The target is a secreted protein from Streptomyces.

Target sequence: MPKFTAGRAVAAAAAAFGLVIAAQGTAPAAPKPIEATFGGHGEWNPDPYGGIPGDSIRACDTTADGWGIEVKLDIGRDGTWDRTASTRGHDSPYCSPWKSGNIKEGTPVSIQVANVSGGVAYPKGSLLLSHA

Starting nanobody sequence: EVKLVESGGGLVQPGGSLRLSCAASGRLSDFDAVGWYRQTPGKQRDLVAGIFGVTITRYGDSVKGRFTISRDNTKNTVYLQMNSLKPEDTAVYYCAAVRIDPETGLLKRYWGQGTQVTVSS

Predicted starting complex, target first:
């Protein structure tokens, strides 16, 4: 399974995730992590997969250093954050519950994954552009 | 592409000190973050220390108070001063640098080759 470097050449440590399968139509792929700058990642699940609801996000913290992970979703890319998943209040390692809610199919979204401490994000979050 | 080269690893007795260096081939100021990770066999790489931008540092709980990360942009070098070393600090230490594309938000992480640190009596 470590061959799940599909979509990117990954030369180093970190998250080994997922599988892309071609079937009689296009099957949904497992969610890929969106790396935080340090110590964790976010996940975006546009379509139902393995019991996980579609249109859902979660945050995963992998380092015990007093910093957490925050994942924010902008539905429609209108400049406002509509949904947040956070590891706040939990010791590492920890993944938040999936935060879900129905989004009209094909709606553009953006997902930001950031390191946070004391409720403040530092310095930039990584971003993924996707669709529901 | 960016090249990172670690040096300064070696064998040291418990309670000793080492200073790791990481020389970058490009300008260190072009990265959004730099840091040190470590890895023991059979485990994932763990963040040891990081710098967001120029001044915002973070440390893993097990090294706080003993390790200090710093950077010198004029020498394009990141340092890890490791004091009061313990056998549990034995690992391969990797330098890392992070760039987040300002237009797309895509994160790219660059790694060095690693340097072995062994703390043993």
């Amino acid at each position: 399974m470590p061959k799940f470097t599909a979509g990117r050449a990954v030369a180093a440590a970190a998250a080994a995730f997922g599988l892309v399968i071609a079937a009689q139509g296009t099957a949904p792929a497992a969610p890929k992590p969106i790396e935080a700058t340090f110590g964790g990642h976010g996940e975006w699940n546009p379509d139902p997969y393995g019991g996980i609801p579609g249109d859902s996000i979660r945050a995963c913290d992998t380092t015990a250093d007093g910093w957490g992970i925050e994942v924010k979703l902008d539905i429609g890319r209108d400049g406002t954050w509509d949904r947040t998943a956070s590891t706040r209040g939990h010791d590492s390692p920890y993944c938040s519950p999936w935060k879900s809610g129905n989004i009209k199919e094909g709606t553009p979204v953006s997902i930001q994954v950031a390191n946070v401490s004391g409720g403040v994000a530092y310095p930039k979050g990584s971003l993924l552009l996707s669709h529901a | 592409e960016v090249k990172l080269v670690e040096s300064g690893g070696g064998l040291v007795q418990p309670g000793g000190s080492l200073r790791l260096s990481c020389a970058a081939s490009g300008r260190l100021s072009d990265f959004d973050a730099v840091g040190w990770y470590r890895q023991t066999p059979g485990k994932q790489r763990d963040l040891v220390a990081g710098i967001f931008g120029v001044t915002i540092t973070r440390y893993g709980d097990s090294v706080k108070g003993r390790f200090t990360i710093s950077r010198d942009n004029t020498k394009n070098t990141v340092y890890l001063q490791m004091n009061s070393l313990k056998p549990e600090d034995t690992a391969v230490y990797y330098c890392a640098a992070v760039r987040i594309d300002p237009e797309t938000g895509l994160l790219k992480r660059y790694w060095g080759q690693g340097t072995q640190v062994t703390v043993s009596s």

Every structure and every effect on binding described here is a computed prediction, not a measurement.

## Step 1: F52P and R58I

In the starting nanobody, the first template, CDR2 residue F52 rests against target T37, F38, W67, N115 and Y122. Binder R58 contacts target F38 and W67 and forms a salt bridge with target D65. Do F52P and R58I together make the association less stable?

Yes, the predicted association is less stable, so the template stays. The variant has no reliable pose. Losing the widely connected aromatic ring is a plausible cause, but this step cannot separate the two replacements.

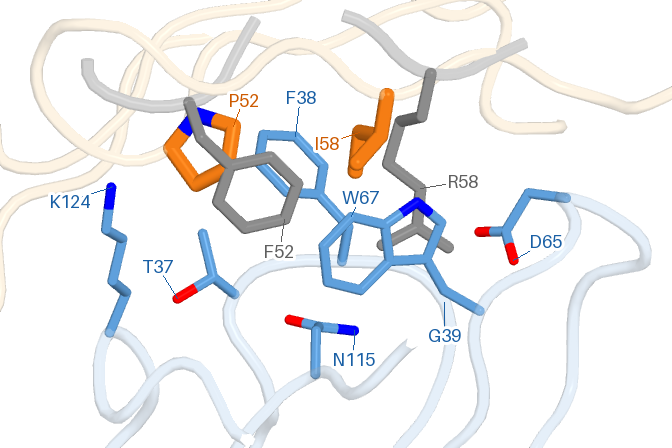
F52P and R58I, with old side chains in gray, new ones in orange, and target residues including F38, D65 and W67 in blue. In every panel, a dashed line is a polar contact in that particular model; some don't hold up in repeat predictions, and the text doesn't count them.

## Step 2: L107D

Binder L107, in CDR3, lies against S126 on a target strand. Would swapping the template for the L107D variant improve the binder?

No, it is a large predicted setback, and leucine stays. No dependable complex emerges. Aspartate is shorter and charged, and it probably pays to shed water where leucine fits comfortably.

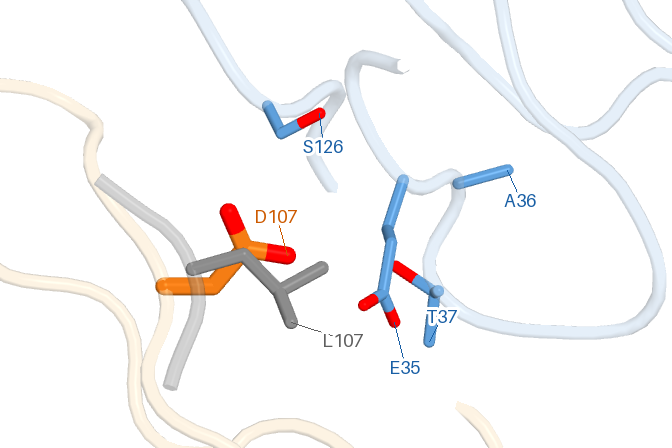
L107D overlaid on the template's pose, near target E35, A36, T37 and S126.

## Step 3: L107H

The same leucine, which contacts target S126, now becomes histidine. How would you describe the impact of L107H on binding?

Strongly negative, according to the prediction, so the template is unchanged. This variant cannot be placed with confidence either. Since histidine is mostly neutral, charge alone seems not to be the problem, and the site may need leucine's shape and nonpolar surface.

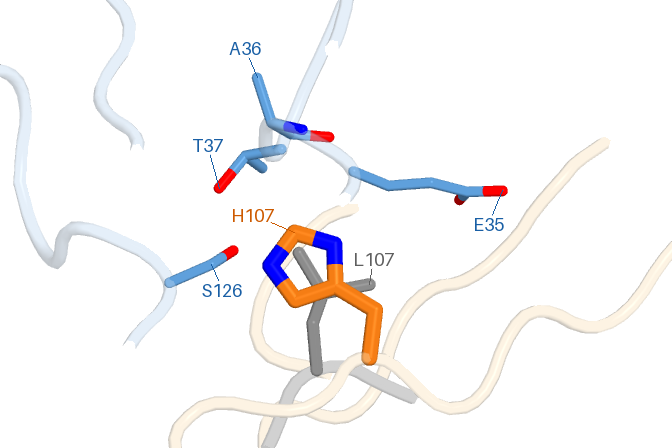
L107H beside target E35, A36, T37 and S126.

## Step 4: V54E

Binder V54 sits in CDR2 and makes no consistent contact with the target. Does the V54E variant bind less well than the template?

No, it is predicted to bind better and becomes the template. E54 has no consistent target partner either, so the contacts do not explain the gain.

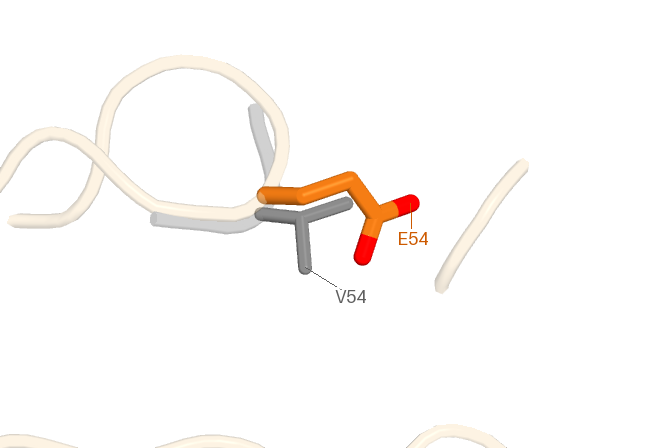
V54E, with no target residue close enough to be drawn.

## Step 5: R58P

Binder R58 lies along target F38 and W67 and pairs its charge with target D65. Hypothetically, would R58P make this nanobody worse at binding or better?

Worse, as modelled, and the replacement is dropped. P58 reaches only target F38. Elsewhere, binder A33 loses target F38, binder L47 loses target T63, and binder I100 loses target G125. Proline is probably too short to cover this patch, and its rigid backbone may unsettle the surrounding fit.

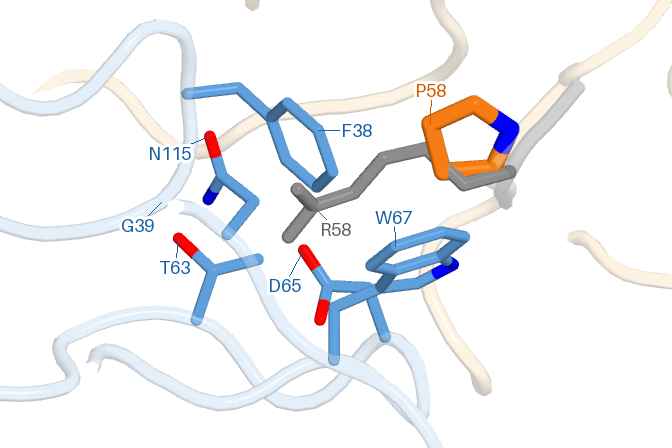
R58P with target residues including F38, T63, D65 and W67.

## Step 6: V34K and G105I

Binder V34, in CDR1, only grazes target F38, while G105, in CDR3, shares a backbone-to-backbone hydrogen bond with target L127. Which better describes the variant with V34K and G105I: a stronger binder than the template, or a weaker one?

A far weaker one in the prediction, so neither replacement is kept. No trustworthy pose is found. Lysine may bring charge into a sheltered spot, or isoleucine may strain a backbone shape that glycine allows, but the step isolates neither.

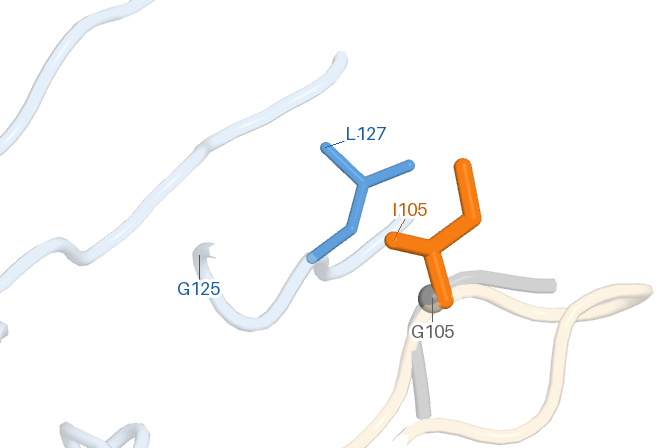
G105I overlaid on the template's pose, near target G125 and L127.

## Step 7: R109F

Binder R109, in CDR3, forms a salt bridge with target E35 and hydrogen bonds to the backbone of target A36 and T37. Does R109F make the association less stable?

Yes, the computed association is far less stable, and arginine stays. The variant's placement is uncertain. Phenylalanine's side chain has neither a positive charge nor hydrogen bond donors, so it presumably cannot satisfy these polar partners.

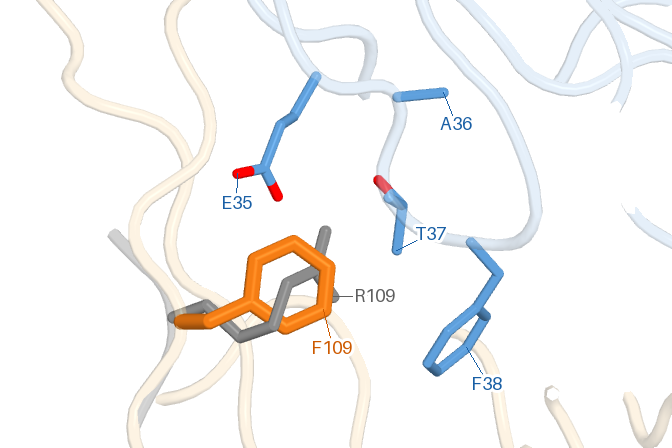
R109F overlaid on the template's pose, near target E35, A36, T37 and F38.

## Step 8: A33F

Binder A33, in CDR1, sets its methyl group against target F38. Would exchanging the template for the A33F variant be an improvement?

No, the prediction is a severe setback, and the template is retained. No convincing bound arrangement appears. Aromatic rings can stack well, but they need room, and the space beside target F38 is probably too tight here.

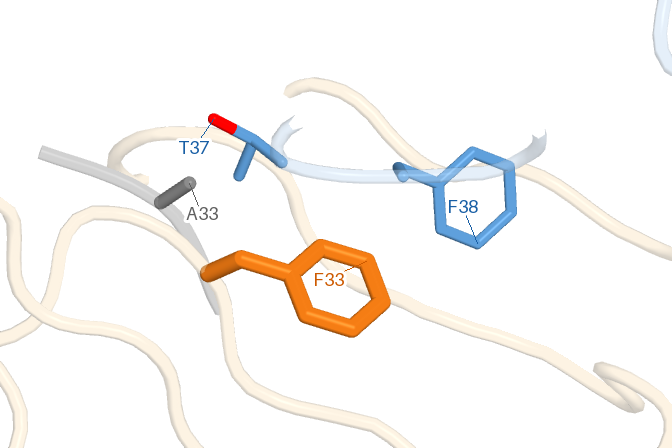
A33F beside target T37 and F38.

## Step 9: R58I

Binder R58, which contacts target F38 and W67 and makes the salt bridge to target D65, now becomes isoleucine with no accompanying replacement. What impact would you expect R58I to have on binding?

Positive, by the prediction, and R58I joins V54E in the template. I58 nestles against target F38, D65 and W67, and binder G53 gains a backbone hydrogen bond to target Y122. The salt bridge thus appears dispensable if the side chain still covers the aromatic patch, as isoleucine does and proline does not. The result also points to F52P as the likely liability in step 1, although that template lacked V54E.

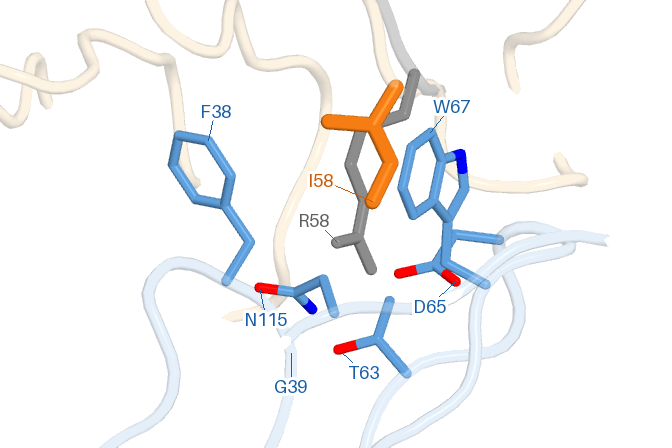
R58I with target residues including F38, T63, D65 and W67.

## Step 10: T55S and L106S

Binder T55, in CDR2, has no lasting target contact, and L106, in CDR3, just brushes target L127. Does the variant with T55S and L106S bind less well than the template?

No, it is expected to bind better, and both replacements enter the template. S55 still has no regular partner, and S106 remains in marginal contact with target L127. These contacts offer no explanation, and neither serine can be credited alone.

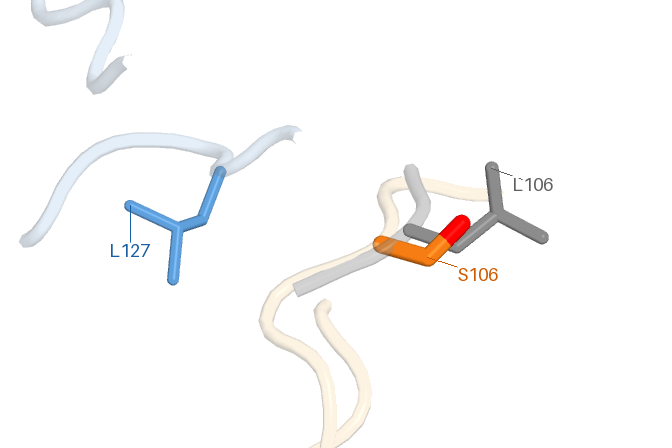
L106S beside target L127.

## Step 11: T104H

Binder T104, in CDR3, makes only glancing contact with target L127 and L129. Would T104H make the nanobody worse at binding or better?

Neither, since predicted binding is about the same, and the template keeps threonine. H104 skims the same residues, while binder I100 picks up contacts with target G125 and S126. Position 104 seems peripheral, and added contacts need not bring a predicted benefit.

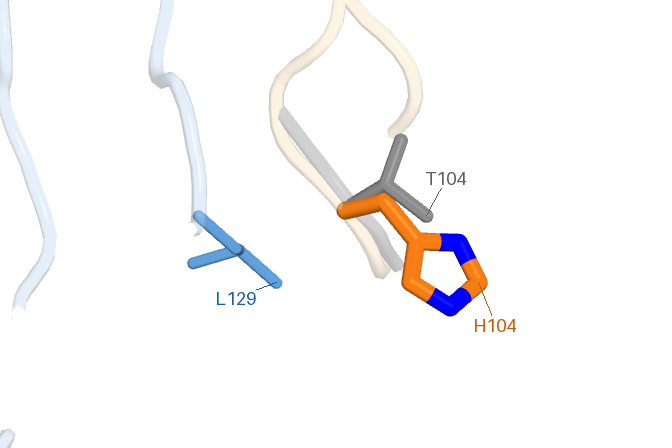
T104H beside target L129.

## Step 12: L107D on the current template

Binder L107 now lies against target E35 as well as S126. In this setting, is the L107D variant a stronger binder than the template, or a weaker one?

A much weaker one, as computed, so leucine again stays. The variant lacks a credible pose. The intervening replacements have not relaxed the apparent need for a nonpolar side chain here, and repulsion from target E35 may add to aspartate's cost.

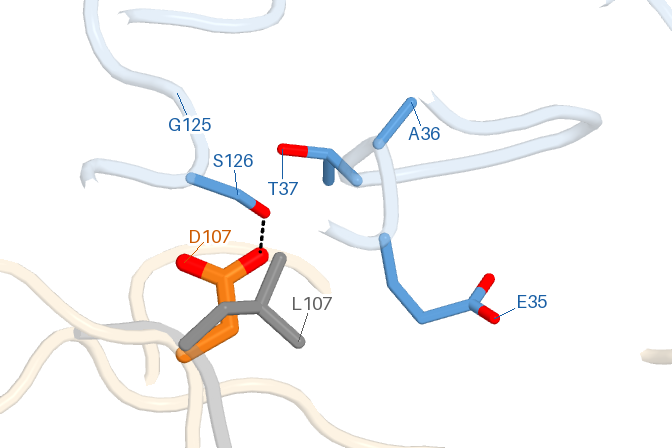
L107D with target residues including E35, T37 and S126.

## Step 13: R109Y

Binder R109 still pairs with target E35 and donates hydrogen bonds to the backbone of target A36 and T37. Does R109Y destabilize the association?

Yes, the modelled association is much less stable, and the template stands. The binding pose is left unresolved. Tyrosine adds a hydroxyl to the ring tried in step 7, but that apparently cannot replace arginine's charge and multiple donors.

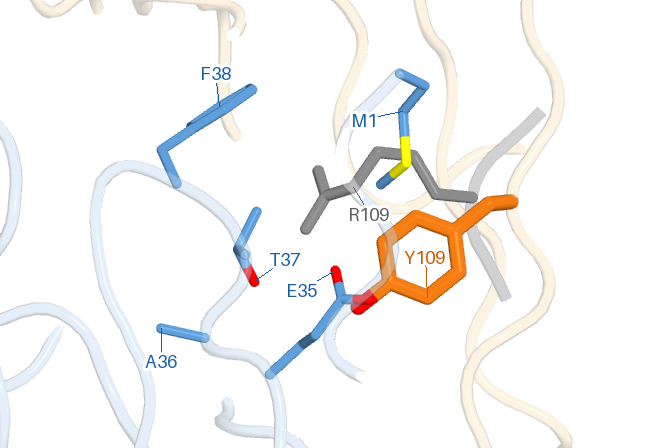
R109Y overlaid on the template's pose, with target residues including E35, A36 and T37.

## Step 14: F52L and R109V

Binder F52 is surrounded by target T37, F38, W67, N115 and Y122, while binder R109 engages target E35, A36 and T37. Would trading the template for the variant with F52L and R109V improve the binder?

No, it is a major predicted setback, and both replacements are discarded. No well-defined complex results. Losing arginine could be enough, given steps 7 and 13, so the effect of leucine at position 52 remains unknown.

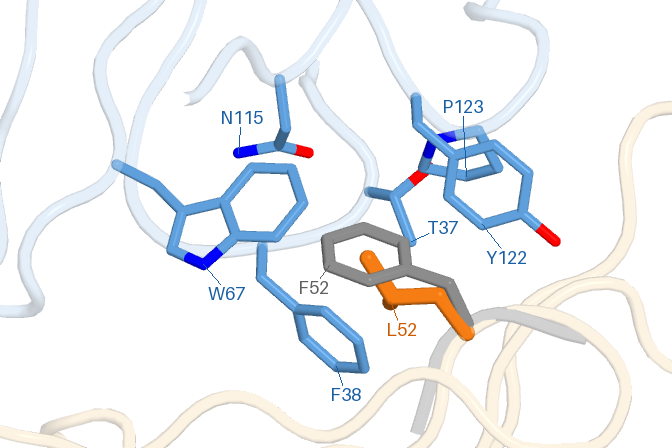
F52L overlaid on the template's pose, with target residues including F38, W67, N115 and Y122.

## Step 15: G53D and I100P

Binder G53, in CDR2, lightly touches target Y122, and I100, in CDR3, leans on target K124. How would you describe the combined impact of G53D and I100P on binding?

Sharply negative in the prediction, so the template is kept. D53 still only grazes target Y122, and P100 has no persistent target contact. Binder F52 and I56 both lose target W67, and binder G105 loses its hydrogen bond with target L127. Binder L107 gains contact with target T37 and a backbone hydrogen bond to target S126, evidently too little to compensate. Both loops seem to shift, but the blame cannot be assigned to one replacement.

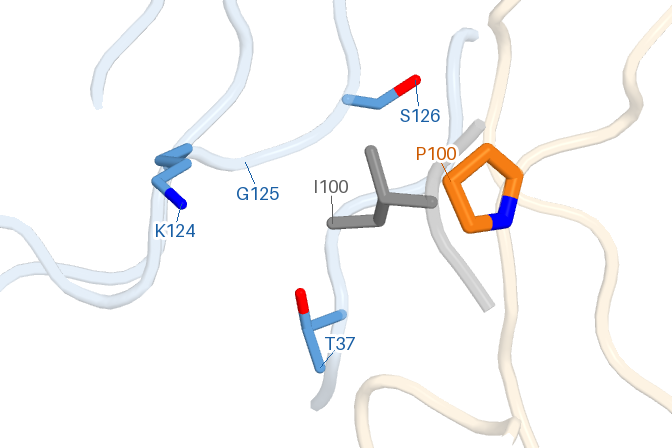
I100P beside target T37, K124, G125 and S126.

## The resulting design

The best design is the template from step 10, carrying V54E, T55S, R58I and L106S. It is predicted to bind far better than the starting nanobody, with moderate confidence in the modelled interface.

Final sequence: EVKLVESGGGLVQPGGSLRLSCAASGRLSDFDAVGWYRQTPGKQRDLVAGIFGESITIYGDSVKGRFTISRDNTKNTVYLQMNSLKPEDTAVYYCAAVRIDPETGSLKRYWGQGTQVTVSS

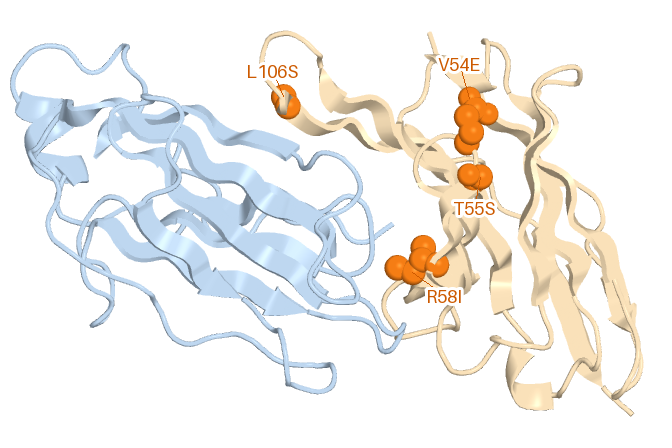
The whole final complex, with the target in pale blue, the binder in pale orange, and side chains that differ from the start as orange spheres.

## What this target wants from a binder

The predictions favor nonpolar cover for the target's aromatic loop residues F38, W67 and Y122. Binder F52 spans this patch, supported by A33, I56, I58 and framework residues Y37 and L47. Position 33 appears to need a small side chain, and position 58 prefers isoleucine to arginine or proline. F52 looks worth keeping, although it is never replaced alone. Nearby, binder D61 makes a backbone hydrogen bond with target A64.

In CDR3, the predictions favor arginine at 109, facing target E35 and the adjacent backbone, and leucine at 107, against target E35 and S126. The best design also keeps binder V98 on target T37, binder I100 on target K124, and the backbone bond from binder G105 to target L127. Polar residues suit binder positions with little or no contact, namely glutamate at 54 and serines, tested together, at 55 and 106.

The predictions argue against aspartate or histidine at binder position 107, aromatic rings at 109 or 33, and proline at 58. They also disfavor F52P with R58I, F52L with R109V, V34K with G105I, and G53D with I100P.